# A helical minibinder against acylphosphatase

The target was an acylphosphatase from Candidatus Cloacimonadota, possibly one domain of a longer protein.

Target sequence: MPTWELYANGRVQGVGFRYYVWKIASELGIKGYVQNQWDGTVKIVAQAEEHTLQTFQQIVSQGTKYAKVKELQIYKLDSVEKYNDFEIR

Starting minibinder, 70 residues: MSMDELIDALLDDAEAELPEEELEEMFDHLYRELGEIAAETGRSEDTVYRRAFRRHPRLGRVYERRRRRR

Here is the predicted structure of the unmutated complex.
């Protein structure tokens, strides 16, 4: 199952962005987690079919009225653990 | 995801990082999203609001201020 590691840069902490990501992931059936980083970015690990991950990253990049995603860096991982749920960490 | 985890993810560090003015501007958005958490978790809105304001007292103070104006 494809797994992407994404890093969101911008106004993404303190504005409910992790909840936004969790909602999208839950609606699309994506597994993994979302986590605030010490450097102000938000890390997302997303596991699903590649088509679904493409849709996910497009919606995540849109952000919300208060969460402004300036950049979303994507790294495609080779071998990772399997996730059964989408968590907020 | 537990109700508390969703509340904390929504409200994040808003109380610690946002000026009071910005928190007030976001209030209607945050209040609506808390109502959606109630629906998603099968909890009453009152339960979610009370828990959110207990865990995030600056937001609770904004709520009380807005109530007094009505």
């Amino acid at each position: 199952m494809p797994t992407w590691e994404l890093y969101a840069n911008g106004r993404v902490q303190g504005v409910g962005f992790r909840y936004y990501v969790w909602k999208i992931a839950s609606e699309l059936g994506i597994k993994g987690y979302v986590q605030n980083q010490w450097d102000g970015t938000v890390k997302i690990v997303a596991q699903a079919e590649e088509h679904t991950l493409q849709t996910f990253q497009q919606i995540v990049s849109q952000g919300t009225k208060y969460a402004k995603v300036k950049e979303l860096q994507i790294y495609k991982l080779d071998s990772v653990e399997k996730y059964n749920d989408f968590e907020i960490r | 995801m537990s109700m508390d985890e969703l509340i904390d993810a929504l409200l994040d560090d808003a109380e610690a990082e946002l000026p009071e003015e910005e928190l007030e501007e976001m209030f209607d958005h945050l209040y609506r999203e808390l109502g959606e958490i109630a629906a998603e978790t099968g909890r009453s809105e009152d339960t979610v609001y009370r828990r959110a304001f207990r865990r995030h007292p600056r937001l609770g103070r904004v709520y009380e201020r807005r109530r007094r104006r009505r």

The site on the target ran from strand residue R11 through the Q13–G16 loop to a helix bearing R18, Y19, W22 and K23, with target N36, Y66 and I88 nearby. The binder faced it with helices 1 and 2. All structures and binding outcomes here were computed, and none was measured.

Each variant carried substitutions in the binder and was compared with its parent, the working design, meaning the best design up to that point.

## The target's loops and adjoining helix

The predicted effect of L10E/L18Y on binding was detrimental. Binder L10 had rested against target Y19 and shared a backbone hydrogen bond with target G16, while binder L18 had only grazed target R11 and G14. The variant could not be placed reliably. A carboxylate may have been a poor replacement for leucine against an aromatic ring, although the tyrosine could also have contributed.

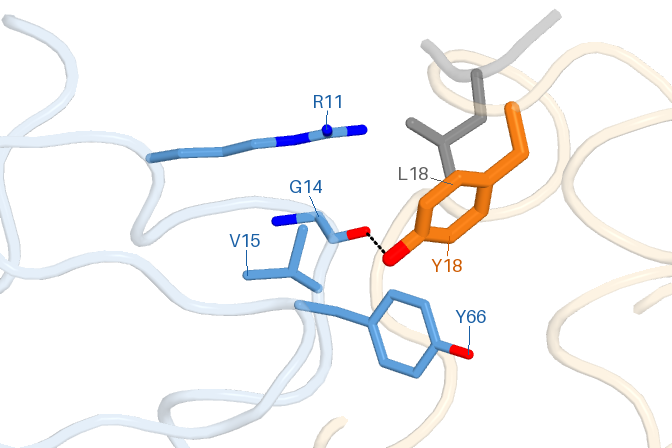
Binder L18Y near target R11, G14, V15 and Y66, with the old side chain gray, the new one orange and target residues blue. Each close-up shows one of several predicted models, with close polar atoms joined by dashes; the text follows the consensus of the predictions, so the two can differ.

Checked in silico, M26Q/G60A looked like a wash and was not kept. Binder M26 had lain against target V15 and Y66, whereas binder G60, in helix 4, had made no lasting contact. Glutamine put a polar amide in place of a nonpolar side chain, but the variant's pose was uncertain, so contacts could not explain the tie.

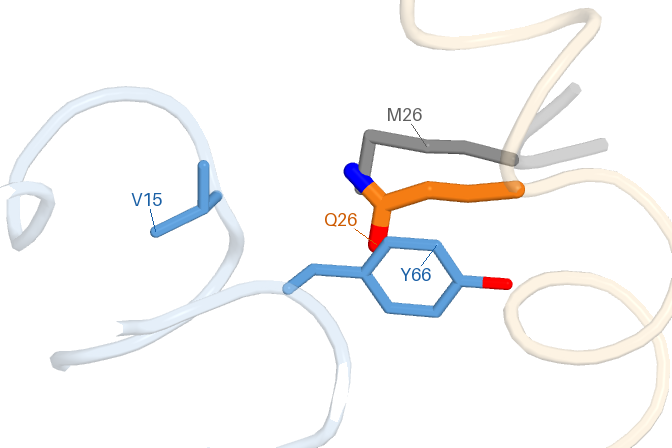
Binder M26Q beside target V15 and Y66.

With D8T/A9L built in, the binder was predicted to be a looser partner. Binder D8 had brushed target R18, and binder A9 had fitted against target Y19 and I88. No dependable pose emerged. Leucine may have crowded a space suited to a methyl group, or removing a negative charge near the arginine may have mattered.

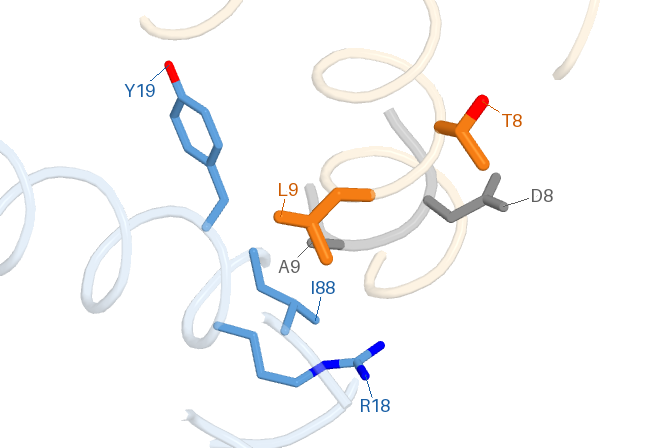
Binder D8T/A9L with target R18, Y19 and I88.

The modelled affinity of E40I/V62A was higher than that of the starting sequence, and this variant became the working design. Binder position 40 contacted target W22 both before and after, but isoleucine offered the indole ring a nonpolar surface without an accompanying charge. Binder position 62 had no persistent target contact as either residue. That made E40I the likelier contributor, though this pair alone could not establish it.

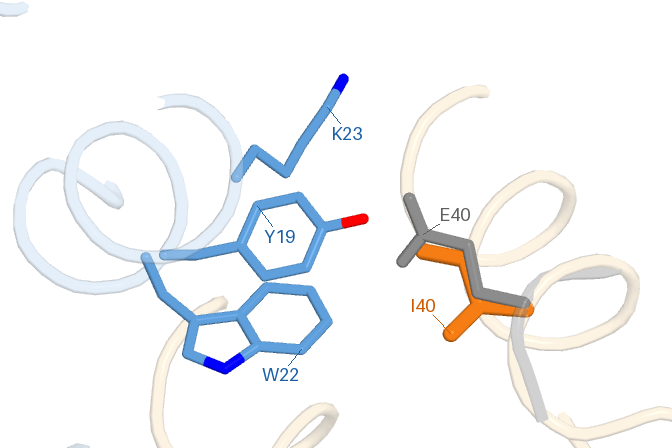
Binder E40I beside target Y19, W22 and K23.

## The helix 1 and helix 2 faces

For A9W/H29I, predicted binding worsened sharply. In the working design, binder A9 touched target I88 and binder H29 leaned on target Y66. The variant had no trustworthy placement. Tryptophan was plausibly too large for the alanine's space, and isoleucine removed a flat ring from beside the target tyrosine, so either could have been responsible.

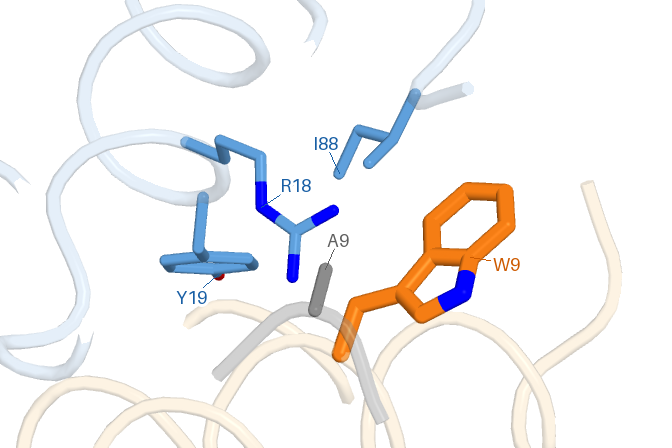
Binder A9W near target R18, Y19 and I88.

With E22Y/E33V included, the binder was expected to fall far short of the working design. Binder E22 had formed a salt bridge with target R11, and binder E33 had paired with target K23 while lying against target Y19. Neither replacement could supply a negative charge. Lost charge pairing was a possible cause, but the variant's pose was unresolved and the cost could not be divided between the positions.

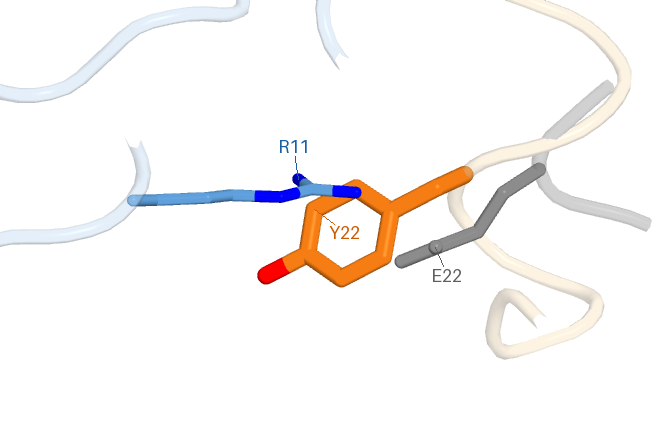
Binder E22Y near target R11, with the variant laid onto the earlier design's pose.

The computed effect of I37R/R50S was strongly detrimental. Binder I37 had packed against target Y19, while binder R50, in helix 3, had no regular contact with the target. No convincing complex was obtained. A long, charged arginine may have disrupted the nonpolar packing, although an effect of R50S on the binder's own fold remained possible.

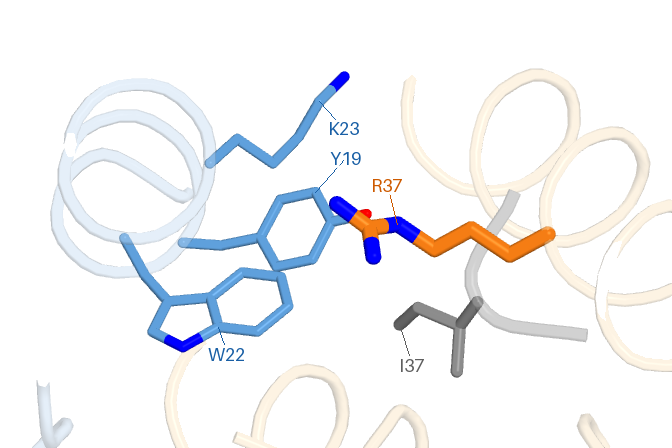
Binder I37R, overlaid on the earlier pose, with target Y19, W22 and K23.

In silico, A9K/L18A looked like a major downgrade. Binder A9 had sat against target I88, and binder L18 had skimmed target R11 and G14. The variant's position was too uncertain to assign new contacts. Lysine added both length and positive charge near target R18, a plausible liability, while shortening the leucine could have loosened the binder's loop.

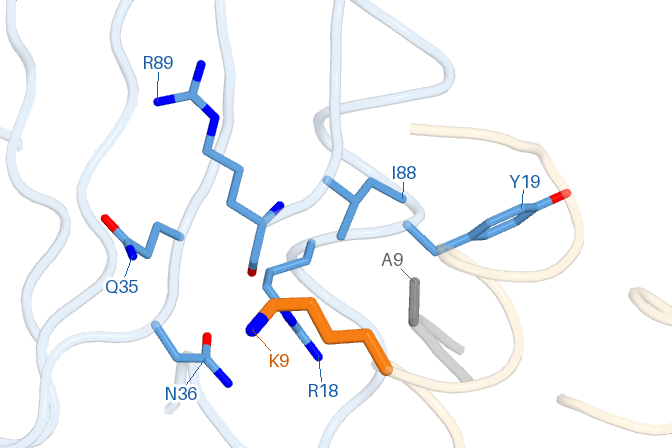
Binder A9K, overlaid on the earlier pose, with target residues including R18, Y19, I88 and R89.

## The binder's outer positions and contact face

The predicted affinity of H56Y/A62V was about the same as that of the working design, which was retained. Neither binder position engaged the target steadily, before or after. Since valine returned to position 62 without evident cost, the earlier gain probably came from E40I, unless the two substitutions here offset each other.

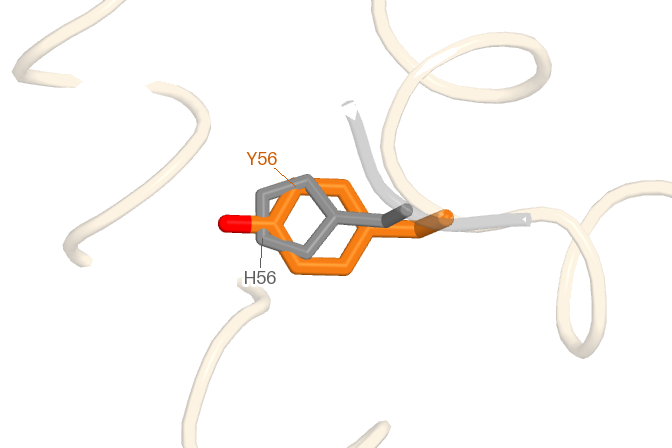
Binder H56Y, with no target residue close enough to be drawn.

For A9I/L18Y, computed binding worsened greatly. Binder A9 had met target I88, binder L18 had lightly touched target R11 and G14, and the variant gave no reliable pose. Leucine, tryptophan, lysine and isoleucine at binder position 9 had now all accompanied losses. This suggested limited room there, although each came with a second substitution, and L18Y had also appeared in an earlier loss.

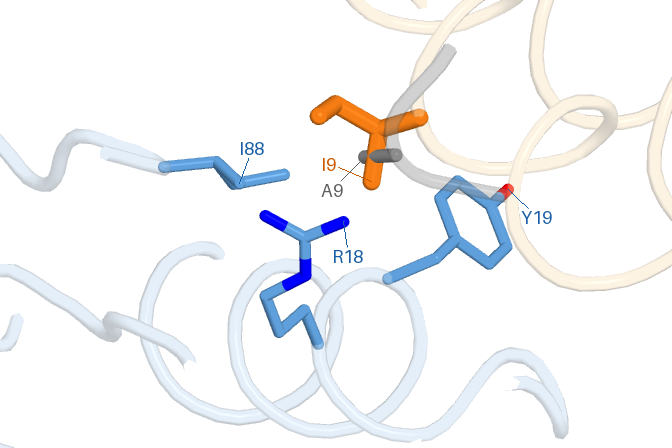
Binder A9I with target R18, Y19 and I88.

For E33L/H56Y, predicted binding improved, and both substitutions entered the working design. Binder L33 kept the packing against target Y19 but gave up the glutamate's salt bridge to target K23. Binder E36, which also paired with that lysine, gained a hydrogen bond to target Y19. Leucine probably suited the aromatic surface better while the neighbouring glutamate met the polar needs. H56Y still made no steady contact and had been part of a neutral variant, which pointed toward E33L.

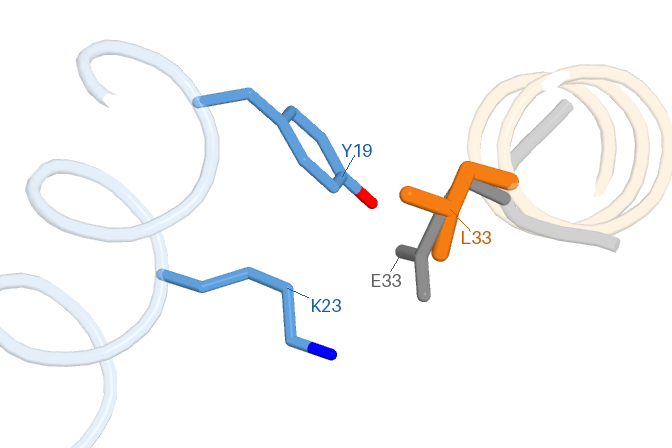
Binder E33L beside target Y19 and K23.

## Polar contacts around the site

With D13N/M26Q included, the binder was expected to underperform the working design by a wide margin. Binder D13 had nestled against target G14, hydrogen bonding to its backbone and to target N36, while binder M26 had covered target V15 and Y66. The variant could not be positioned with confidence. The earlier tie involving M26Q cast suspicion on D13N, though that tie arose in a different background.

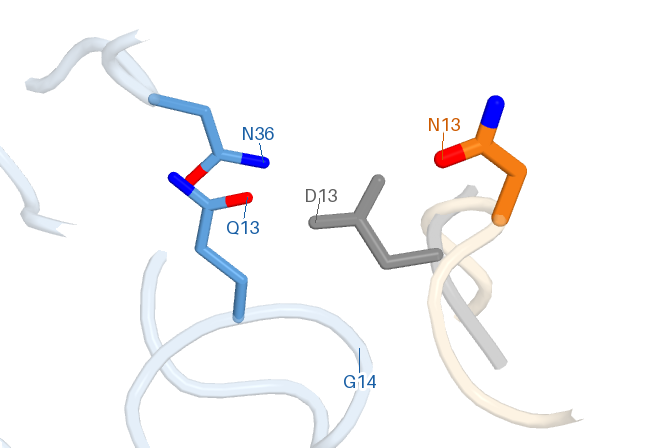
Binder D13N near target Q13, G14 and N36.

The modelled effect of D13N/L33Y on binding was detrimental. Binder N13 lost the aspartate's hydrogen bonds and only brushed target Q13, G14 and N36, while binder Y33 stayed against target Y19, as leucine had. Asparagine replaces a hydrogen-bond-accepting oxygen with a donor group and removes the charge, which could explain the lost bonds. A cost from the bulkier tyrosine was not excluded.

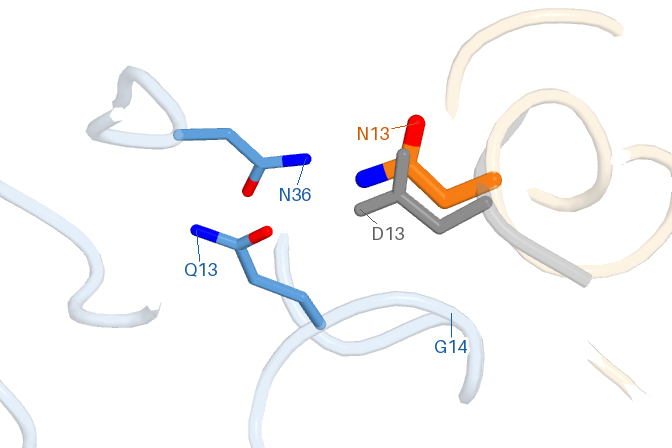
Binder D13N with target Q13, G14 and N36.

Checked computationally, E22I/E36L looked like a severe downgrade. Binder E22 had paired with target R11, and binder E36 had linked target Y19 and K23 through a hydrogen bond and a salt bridge. Aliphatic side chains could form none of these bonds, and no credible pose was found. Both variants lacking E22 had fared much worse, consistent with a need for its charge, though each also removed another glutamate.

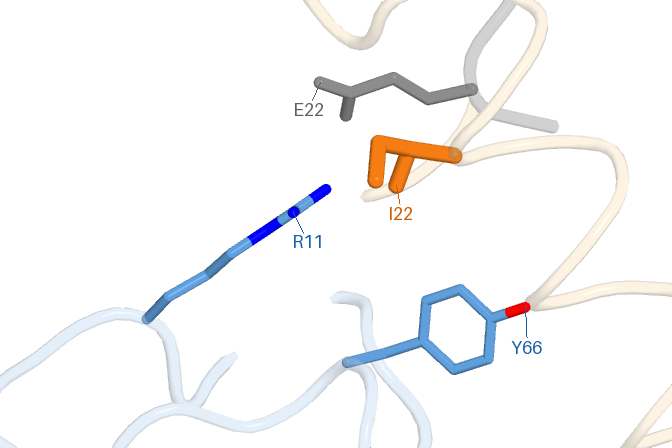
Binder E22I, laid onto the earlier pose, near target R11 and Y66.

## Target Q13 and the aromatic surfaces

With L6M/E17K built in, the binder was predicted to be a weaker partner. Binder L6 had spanned target Y19 and W22, whereas methionine kept only the tryptophan contact. Binder M1 also lost its contact with target E87. Binder K17 hydrogen bonded to target Q13, which the glutamate had hardly reached, but the new bond apparently did not make up for the lost packing.

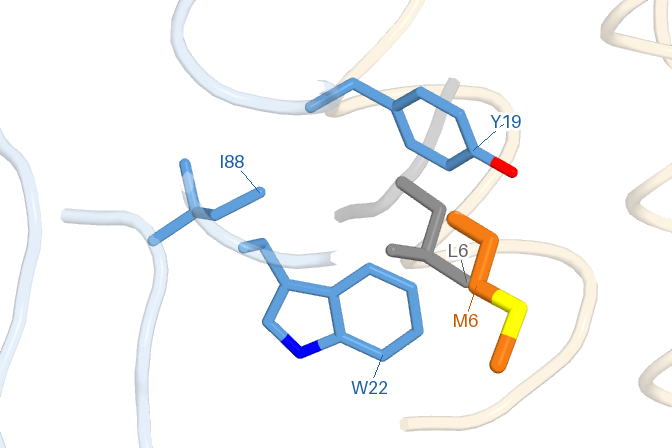
Binder L6M with target Y19, W22 and I88.

The computed affinity of E17L/H29F was much higher than that of the working design, and both substitutions were carried forward. Binder L17 turned a marginal contact with target Q13 into packing, and binder F29 took over the histidine's place against target Y66. Binder D13 also gained a salt bridge to target R18. A less polar ring and added nonpolar contact could both have helped, and their contributions were not separated.

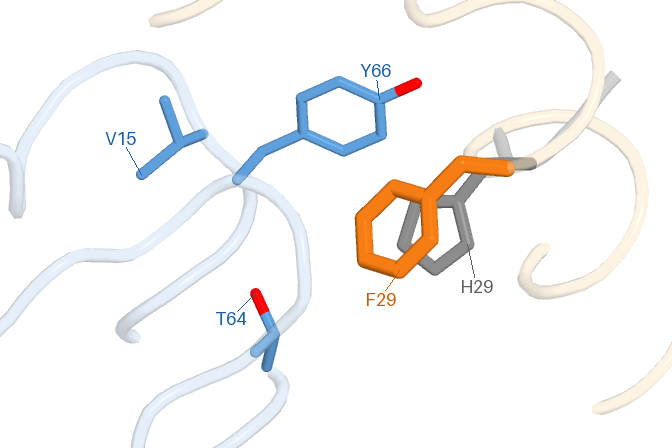
Binder H29F beside target V15, T64 and Y66.

For F29I/L33Y, predicted binding worsened greatly. Binder position 29 still contacted target Y66 and binder position 33 still contacted target Y19, so the contacts alone did not explain the loss. Shape may have mattered, since branched isoleucine cannot present a flat face and tyrosine is larger and more polar than leucine. Each had also appeared at the same position in an earlier unfavorable variant.

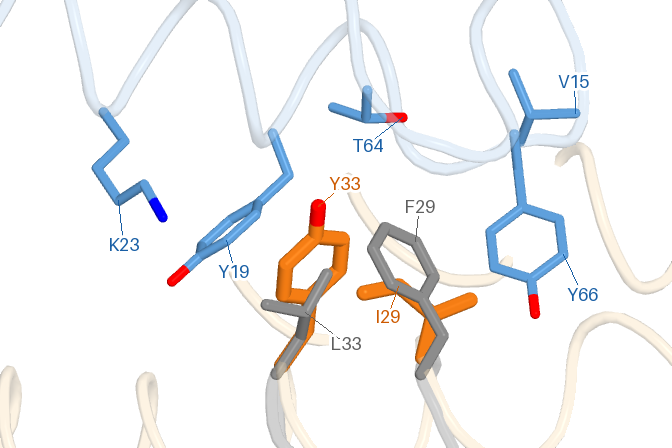
Binder F29I/L33Y with target V15, Y19, K23, T64 and Y66.

## The whole interface

The best design carried E17L/H29F/E33L/E40I/H56Y/V62A. It had a confidently modelled interface and was predicted to bind far better than the starting design.

Final sequence: MSMDELIDALLDDAEALLPEEELEEMFDFLYRLLGEIAAITGRSEDTVYRRAFRRYPRLGRAYERRRRRR

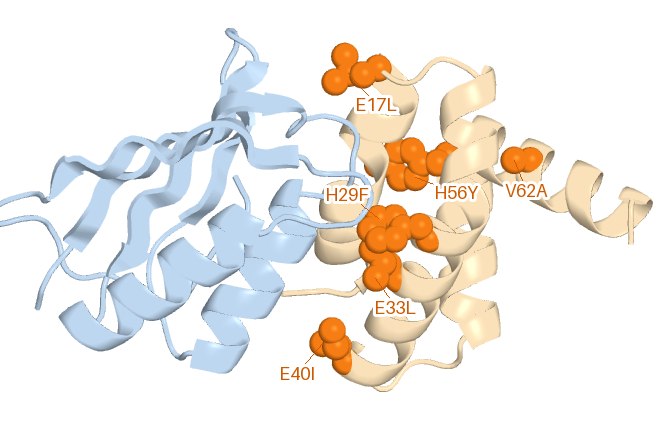
The final complex, with the target pale blue, the binder pale orange and side chains that differ from the start shown as orange spheres.

The predictions favored nonpolar cover for the target's aromatic residues. Binder L6, L10, L33 and I37 lay against target Y19, binder M1, L6 and I40 against target W22, and binder M26 and F29 against target Y66. The preferred combination had aliphatic side chains at binder positions 33 and 40, an aromatic ring at 29, leucine at 17 against target Q13, and a small alanine at 9 beside target I88.

They also favored keeping acidic side chains with specific partners: binder D13 with target G14, R18 and N36, binder E22 with target R11, and binder E36 with target Y19 and K23. Binder D12 paired with target R18 too, but was never varied.

Because substitutions came in pairs, these preferences remained inferences. Within that limit, the predictions argued against enlarging binder position 9, putting charge at 10 or 37, removing the carboxylates at 13, 22 or 36, and using methionine at 6, isoleucine at 29 or tyrosine at 33.